Researcher: A methionine at the very start of the target chain forms part of this site. The target is a bacterial plasmid maintenance system killer protein, and the binder is a nanobody, numbered sequentially along its chain.

Target: MIQSFADQTAADLFRERNTRAARRIPRDIWRVAQRKLKALDVAARLEDLAIPAGNRLEALKGVQGGRFSIRVNDRYRVTFRWELEHAYEVSVEDYR

Starting nanobody: DVQLVESGGGLVQAGGSLRLSCAASGFTVSSHVMYWGRQAPGKGREWVSGWIAVYGYTAYASSVKGRFTISRDNAKNTLYLQMNNLKPEDTALYYCARKTFRGLKVEDYWGQGTQVTVSS

Here is the predicted structure of the unmutated complex.
Amino acid sequence: MIQSFADQTAADLFRERNTRAARRIPRDIWRVAQRKLKALDVAARLEDLAIPAGNRLEALKGVQGGRFSIRVNDRYRVTFRWELEHAYEVSVEDYR
Amino acid sequence: DVQLVESGGGLVQAGGSLRLSCAASGFTVSSHVMYWGRQAPGKGREWVSGWIAVYGYTAYASSVKGRFTISRDNAKNTLYLQMNNLKPEDTALYYCARKTFRGLKVEDYWGQGTQVTVSS
């Protein structure tokens, strides 16, 4: 389950609010981003997020070491820290 | 006013079954992330069963997976937990919850709970 967000953008997208923070993410990807955030919230185990394979669940490296990502599209991802059964500091990020 | 009222708890022998109900008022269950949690005597609350999100996802804690089934009836604005093959360690006060956030952190709204006692 999601226990915290890293920023207001991810939080407002999850709540389906049309705010200035949510509009930092292009409107055309909101439906997919929101679906991925809901899937993250219902996940009981990290490996549950490997399905569907299009999620491309991966462990991040470098400055984001200790975090994971699931794909939204070619440019955007949902990133998070995972501990036990919960996701923390959830963000929707530009790949680059 | 938001209300969550749990019912269907009771005393049952190990291996038995119970069906819990959570009647909601003041909001629509289909529009929110809902789940079941429990609190055993002398312990903190734990998440038990997945929830019914607007997109139809469900999930279960590993300790109950395959034994418990979450469901909802939108016409009755009610969430259910079917509990099969009950064990003494399932003894707890069971709550339904609406997941809410305050700022960037989770803040859940909990019902009063219904007691489940499983005898060996």
């Amino acid at each position: 389950m999601i226990q915290s967000f890293a920023d207001q953008t991810a939080a407002d997208l999850f709540r389906e609010r049309n705010t200035r923070a949510a509009r930092r993410i292009p409107r055309d990807i909101w439906r997919v981003a929101q679906r991925k955030l809901k899937a993250l919230d219902v996940a009981a185990r990290l490996e549950d997020l490997a399905i569907p394979a299009g999620n491309r669940l991966e462990a991040l490296k470098g400055v984001q070491g200790g975090r994971f990502s699931i794909r939204v599209n070619d440019r955007y991802r949902v990133t998070f820290r995972w501990e036990l059964e919960h996701a923390y500091e959830v963000s929707v990020e530009d790949y680059r | 006013d938001v209300q969550l009222v749990e019912s269907g708890g009771g005393l049952v022998q190990a291996g038995g079954s119970l069906r819990l109900s959570c009647a909601a008022s003041g909001f629509t269950v289909s529009s929110h992330v809902m789940y079941w949690g429990r609190q055993a005597p002398g312990k903190g609350r734990e998440w038990v069963s997945g929830w019914i999100a607007v997109y139809g996802y469900t999930a279960y804690a590993s300790s109950v997976k395959g034994r418990f089934t979450i469901s909802r009836d939108n016409a009755k604005n009610t969430l259910y937990l079917q509990m099969n093959n009950l064990k003494p360690e399932d003894t707890a006060l069971y709550y339904c919850a609406r997941k809410t956030f305050r700022g960037l952190k989770v803040e859940d709204y909990w019902g009063q709970g219904t007691q489940v006692t499983v005898s060996s």

How do they meet?

Modeller: All structures and binding effects here are computed predictions, not experimental observations. In the nanobody's CDR3, Leu104 and Val106 pair backbones with target Phe5 and Gln3, and Lys99 forms a salt bridge with target Asp41. Binder Tyr35 and Trp47 rest against that methionine, Met1.

Researcher: With that design as the baseline, what do the mutations K99L and L104G do?

Modeller: The pair is disfavored by the calculation. It removes the charge facing target Asp41 and the side chain lying against target Phe5, Asp7 and Gln8. Either loss could matter, but the variant cannot be placed reliably on the target.

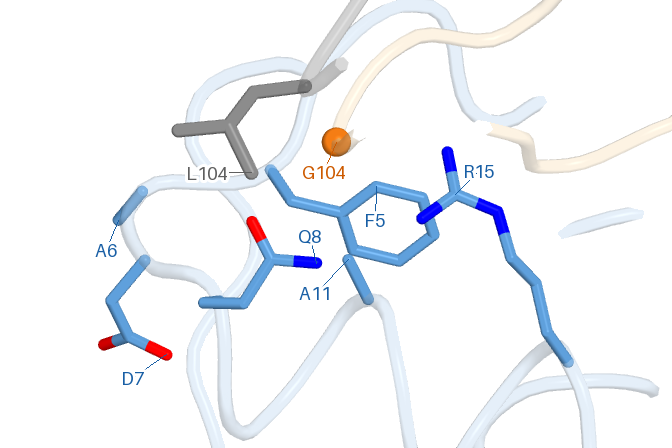
L104G overlaid on the earlier pose near target Phe5, Asp7 and Gln8, with the old side chain gray, the new orange and target residues blue. Each close-up shows one of several predicted models, with close polar atoms joined by dashes; the text counts only contacts that most of the models share.

Researcher: And F101I?

Modeller: It is predicted to be advantageous and becomes the baseline. This CDR3 position still contacts target Phe5, Phe14 and Arg15, so the smaller, branched side chain may fit that largely hydrophobic patch better. Binder Tyr57 loses contact with target Lys38.

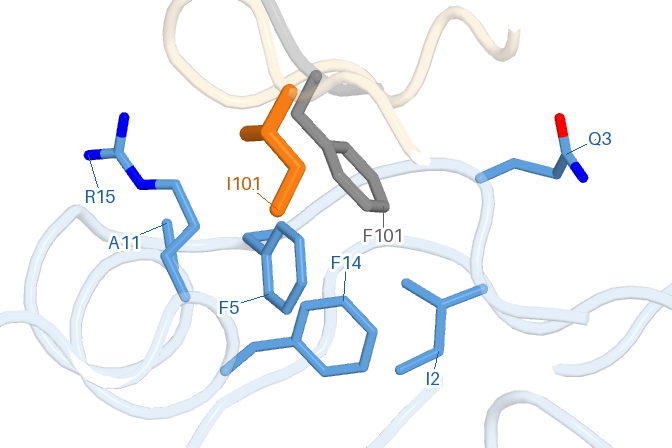
F101I beside target Phe5, Phe14 and Arg15.

Researcher: What about Y55F with Y57R, in CDR2?

Modeller: The calculation favors them, and both carry forward. Binder Tyr55 lay against target Glu16, whereas neither new residue has a lasting contact. Binder Ile52 gains a backbone hydrogen bond to target Lys38, which may help, but neither mutation can take the credit alone.

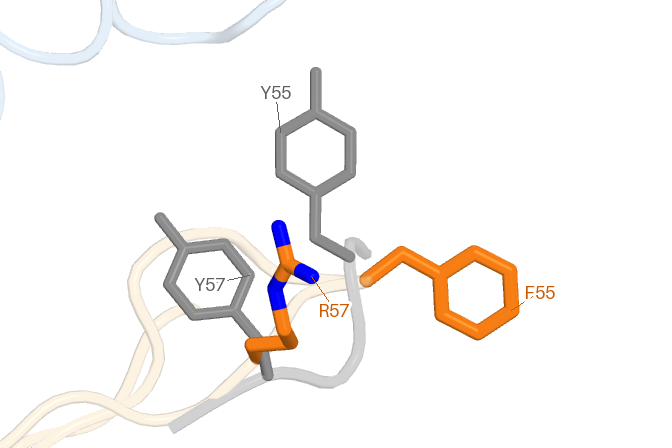
Y55F and Y57R, with the old binder overlaid on the new pose.

Researcher: How do Y35R and K105N fare?

Modeller: Together they are predicted to be very damaging. In CDR1, Arg35 keeps the contact with target Met1 and adds a salt bridge to target Asp41, but the pose shifts and binder Ile52 loses its bond. Binder position 105 only grazes the target either way. An added salt bridge need not improve a design.

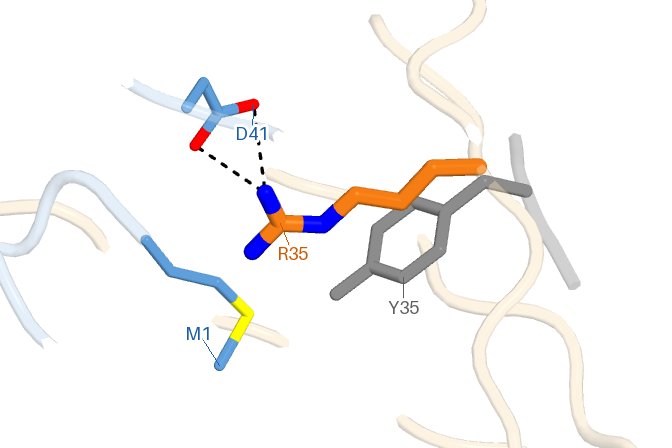
Y35R beside target Met1 and Asp41.

Researcher: What does R102S do in CDR3?

Modeller: The calculation strongly disfavors it. Arginine only brushed target Arg15, serine holds no contact, and binder Ile52 again loses its bond. These small changes do not explain so large an effect.

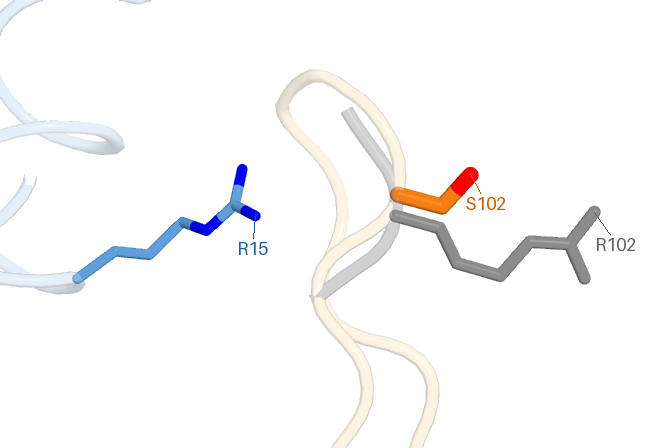
R102S beside target Arg15.

Researcher: And F55S?

Modeller: This variant is favored by the calculation and becomes the baseline. Phenylalanine had no stable partner, while serine makes backbone and side-chain hydrogen bonds to target Glu16. A small hydroxyl group plausibly suits that carboxylate. The pose also shifts: binder framework residue Trp47 leaves target Val42 for Met1, Glu85 and His86, and binder Ile52 gives up its bond.

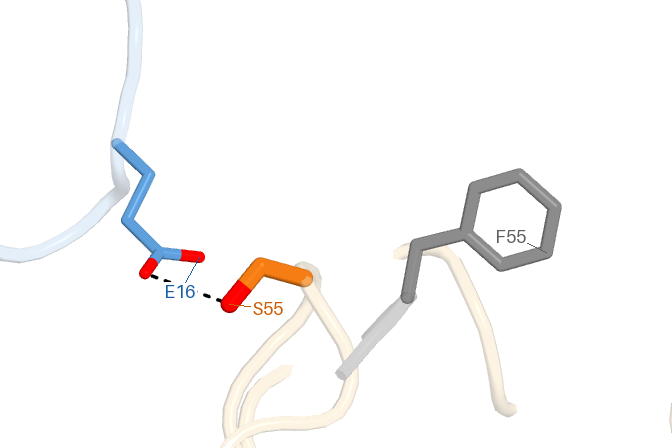
F55S beside target Glu16.

Researcher: What happens with L104F?

Modeller: It is predicted to be damaging. The backbone bond to target Phe5 survives, but packing moves from target Phe5 and Asp7 to Ala6, Asp7 and Gln8. Leucine probably fits against Phe5 better than a ring does.

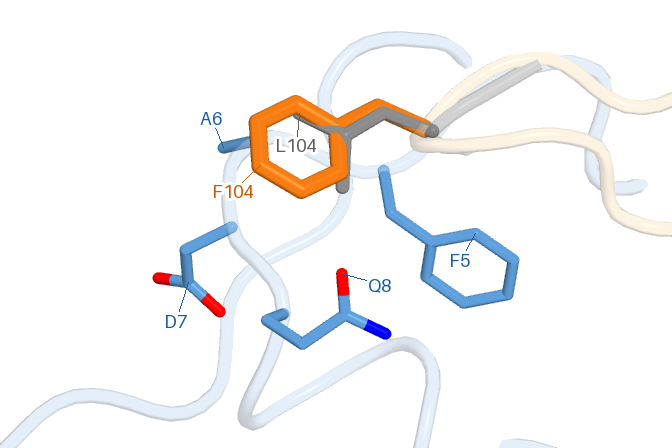
L104F beside target Phe5, Ala6, Asp7 and Gln8.

Researcher: And G103Y, next door in CDR3?

Modeller: It is predicted to be tolerated, with no gain, so the baseline stays. Glycine skims target Gln8 and Ala11, and tyrosine finds no lasting partner.

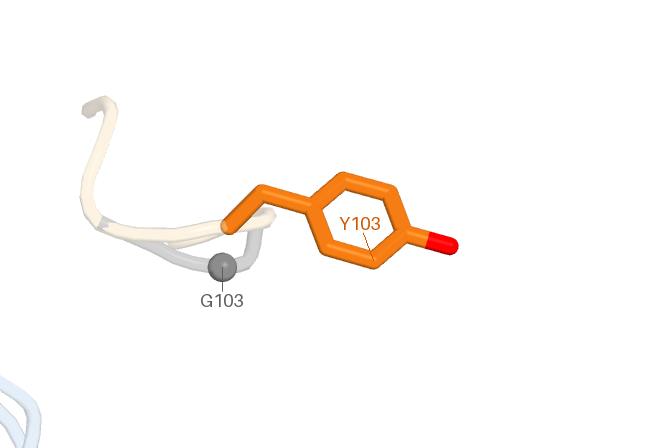
G103Y in the nanobody.

Researcher: What about G103E?

Modeller: The calculation is indifferent, and glycine remains. Glutamate also makes no stable contact, suggesting that side chains here contribute little.

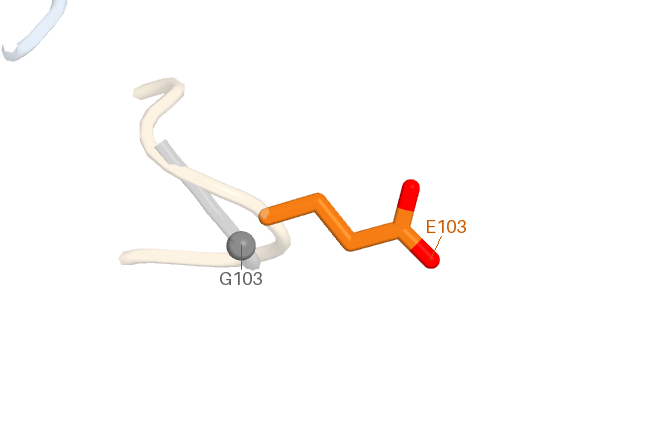
G103E in the nanobody.

Researcher: How about Y35F with V54W?

Modeller: That combination is strongly disfavored by the calculation. Binder position 35 still meets target Met1, and 54, in CDR2, still grazes target Arg15 and Glu16. However, binder Trp47 trades target Met1, Glu85 and His86 for Val42. That rearrangement may be the cost, though either mutation could cause it.

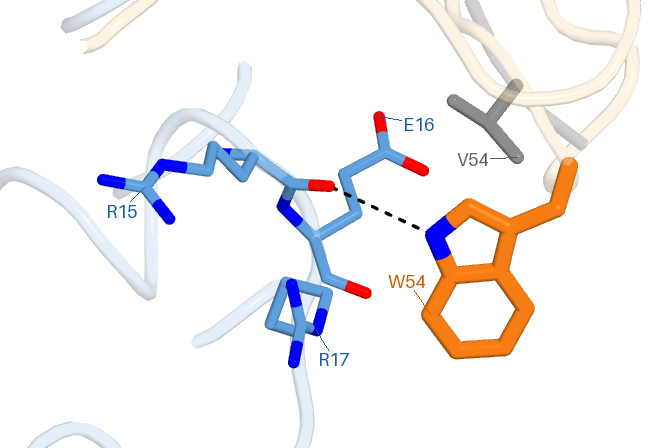
V54W near target Arg15, Glu16 and Arg17, with the old binder overlaid on the new pose.

Researcher: And R57K with L104W?

Modeller: They are predicted to be highly damaging. In the current baseline, binder Arg57 forms a salt bridge with target Glu16, despite the nearby positive charge of target Arg31. Lysine loses that bridge and merely brushes target Lys38. Binder Trp104 keeps its backbone bond but no longer packs against target Phe5, and binder Trp47 loses its hydrogen bond to target Glu85. Both mutations may contribute.

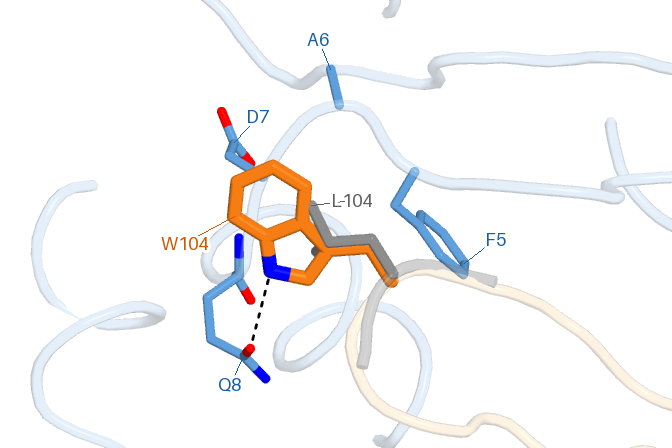
L104W beside target Phe5, Ala6, Asp7 and Gln8.

Researcher: What does R57F do alone?

Modeller: The calculation disfavors it heavily. The ring leans on target Lys38 but cannot pair with target Glu16, which suggests the salt bridge matters. Binder Val48 also loses target Met1 and Val42, and binder Thr58 loses its backbone hydrogen bond to Lys38.

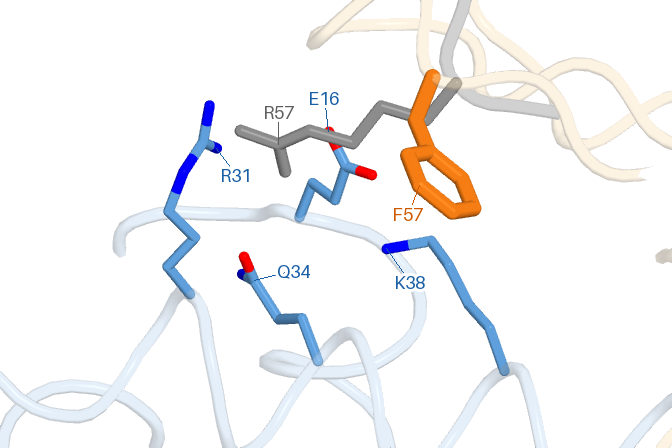
R57F among target Glu16, Arg31, Gln34 and Lys38.

Researcher: And T58W, also in CDR2?

Modeller: This mutation is predicted to be very damaging. The bond to target Lys38 disappears, tryptophan finds no stable contact, and binder Trp47 swaps its three partners for target Val42. The bulk may change how the loop sits.

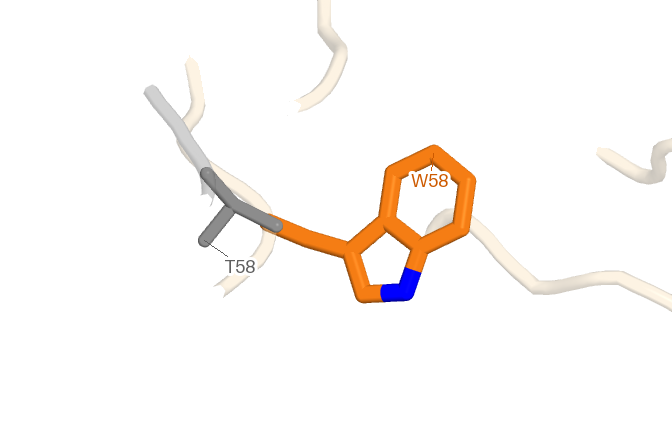
T58W in the nanobody.

Researcher: What about I101V with L104G?

Modeller: The calculation strongly disfavors this variant. Both residues leave the patch around target Phe5, and the nanobody adopts a different pose, with valine at target Arg81 and Glu83 and glycine bonded to Glu83. Trimming both side chains probably removes too much of the CDR3 anchor.

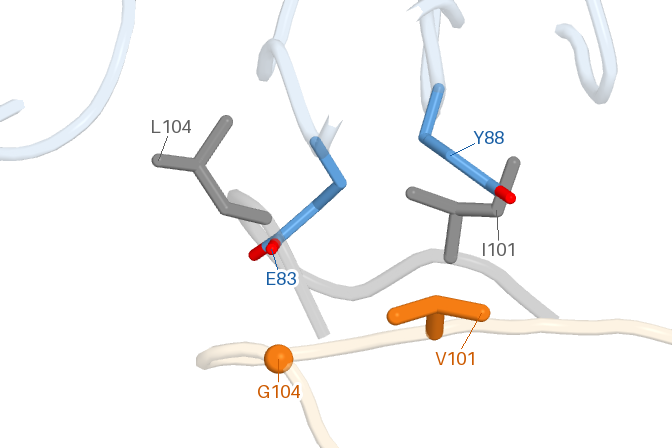
I101V and L104G near target Glu83 and Tyr88, with the old binder overlaid on the new pose.

Researcher: How does S55T fare?

Modeller: It is predicted to be severely damaging. Threonine retains both hydrogen bonds to target Glu16 and even adds packing, so local contacts do not explain the result. Binder Trp47 again moves to target Val42, hinting that one extra methyl group can disturb distant contacts.

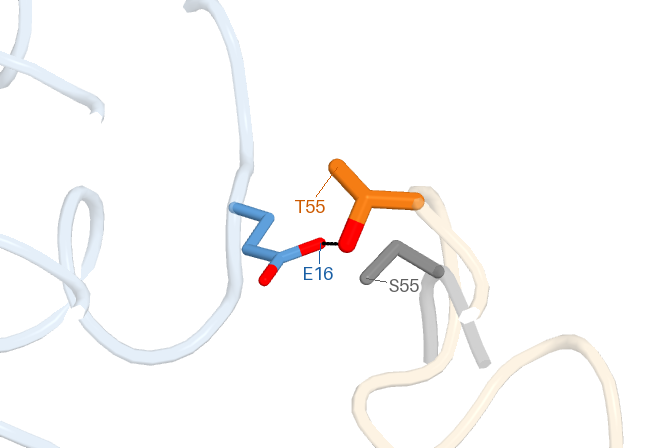
S55T beside target Glu16.

Researcher: And I101V with L104Y?

Modeller: The pair is disfavored by the calculation. Valine keeps isoleucine's partners, while tyrosine keeps the backbone bond but shifts its packing off target Phe5, as the other rings did. Binder Thr58 also loses its bond to target Lys38. The two mutations' effects cannot be separated.

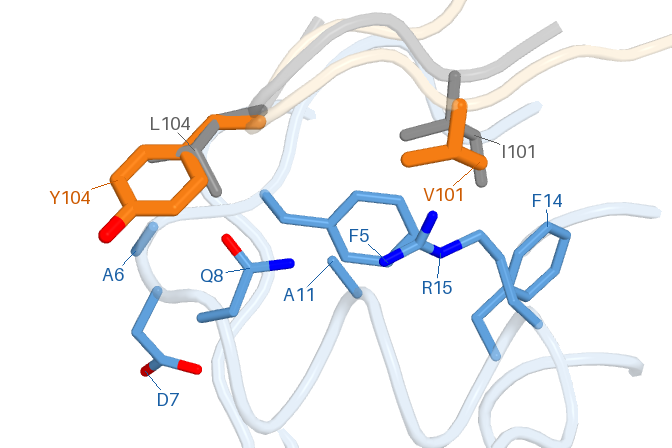
I101V and L104Y near target Phe5, Asp7, Phe14 and Arg15.

Researcher: What do W51I and R57I do?

Modeller: Together they are predicted to be highly damaging. In CDR2, Trp51 lay against target Phe14, Lys38 and Val42 and hydrogen-bonded to target Asp41, while binder Arg57 paired with target Glu16. Neither isoleucine holds a contact, and binder Trp47 and Val48 lose interactions too. Isoleucine presumably lacks the reach and polar groups for these roles.

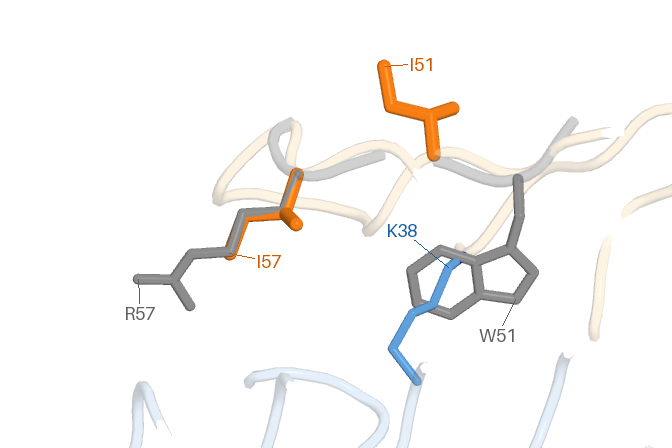
W51I and R57I near target Lys38, with the old binder overlaid on the new pose.

Researcher: Which design is best overall?

Modeller: The one carrying F101I, Y57R and Y55S, reached by way of Y55F. The calculation strongly favors it over the start, and its interface is predicted with confidence.

Its sequence: DVQLVESGGGLVQAGGSLRLSCAASGFTVSSHVMYWGRQAPGKGREWVSGWIAVSGRTAYASSVKGRFTISRDNAKNTLYLQMNNLKPEDTALYYCARKTIRGLKVEDYWGQGTQVTVSS

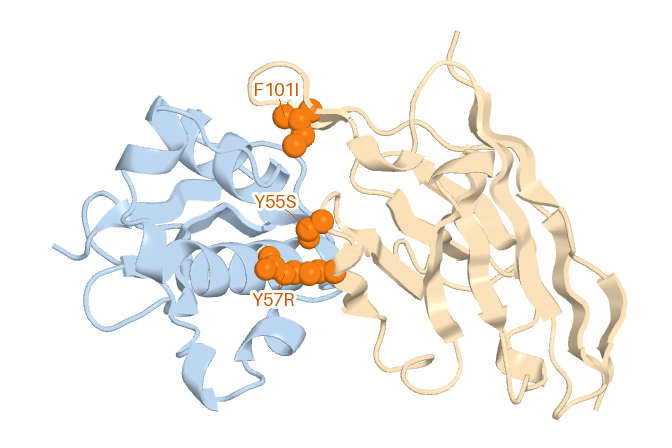
The final complex, with the target pale blue, the binder pale orange and side chains that differ from the start as orange spheres.

Researcher: So what does this target want from a binder?

Modeller: The predictions favor aliphatic CDR3 side chains, Ile101 against target Phe5 and Phe14 and Leu104 against Phe5, with backbone pairing from binder positions 104 and 106. At target Glu16, they favor a small serine at binder position 55 and an arginine at 57.

The favored design also keeps binder Lys99 and Trp51 at target Asp41, binder Thr58 at target Lys38, and binder Tyr35, Trp47 and Val48 around target Met1, although only Thr58 among these is varied alone. Binder Arg102 is preferred over serine for unclear reasons, while position 103 tolerates tyrosine or glutamate.

The predictions argue against rings at binder positions 104 and 58, phenylalanine replacing Arg57, anything tried at 55 that is larger than serine, and trimming 101 and 104 together.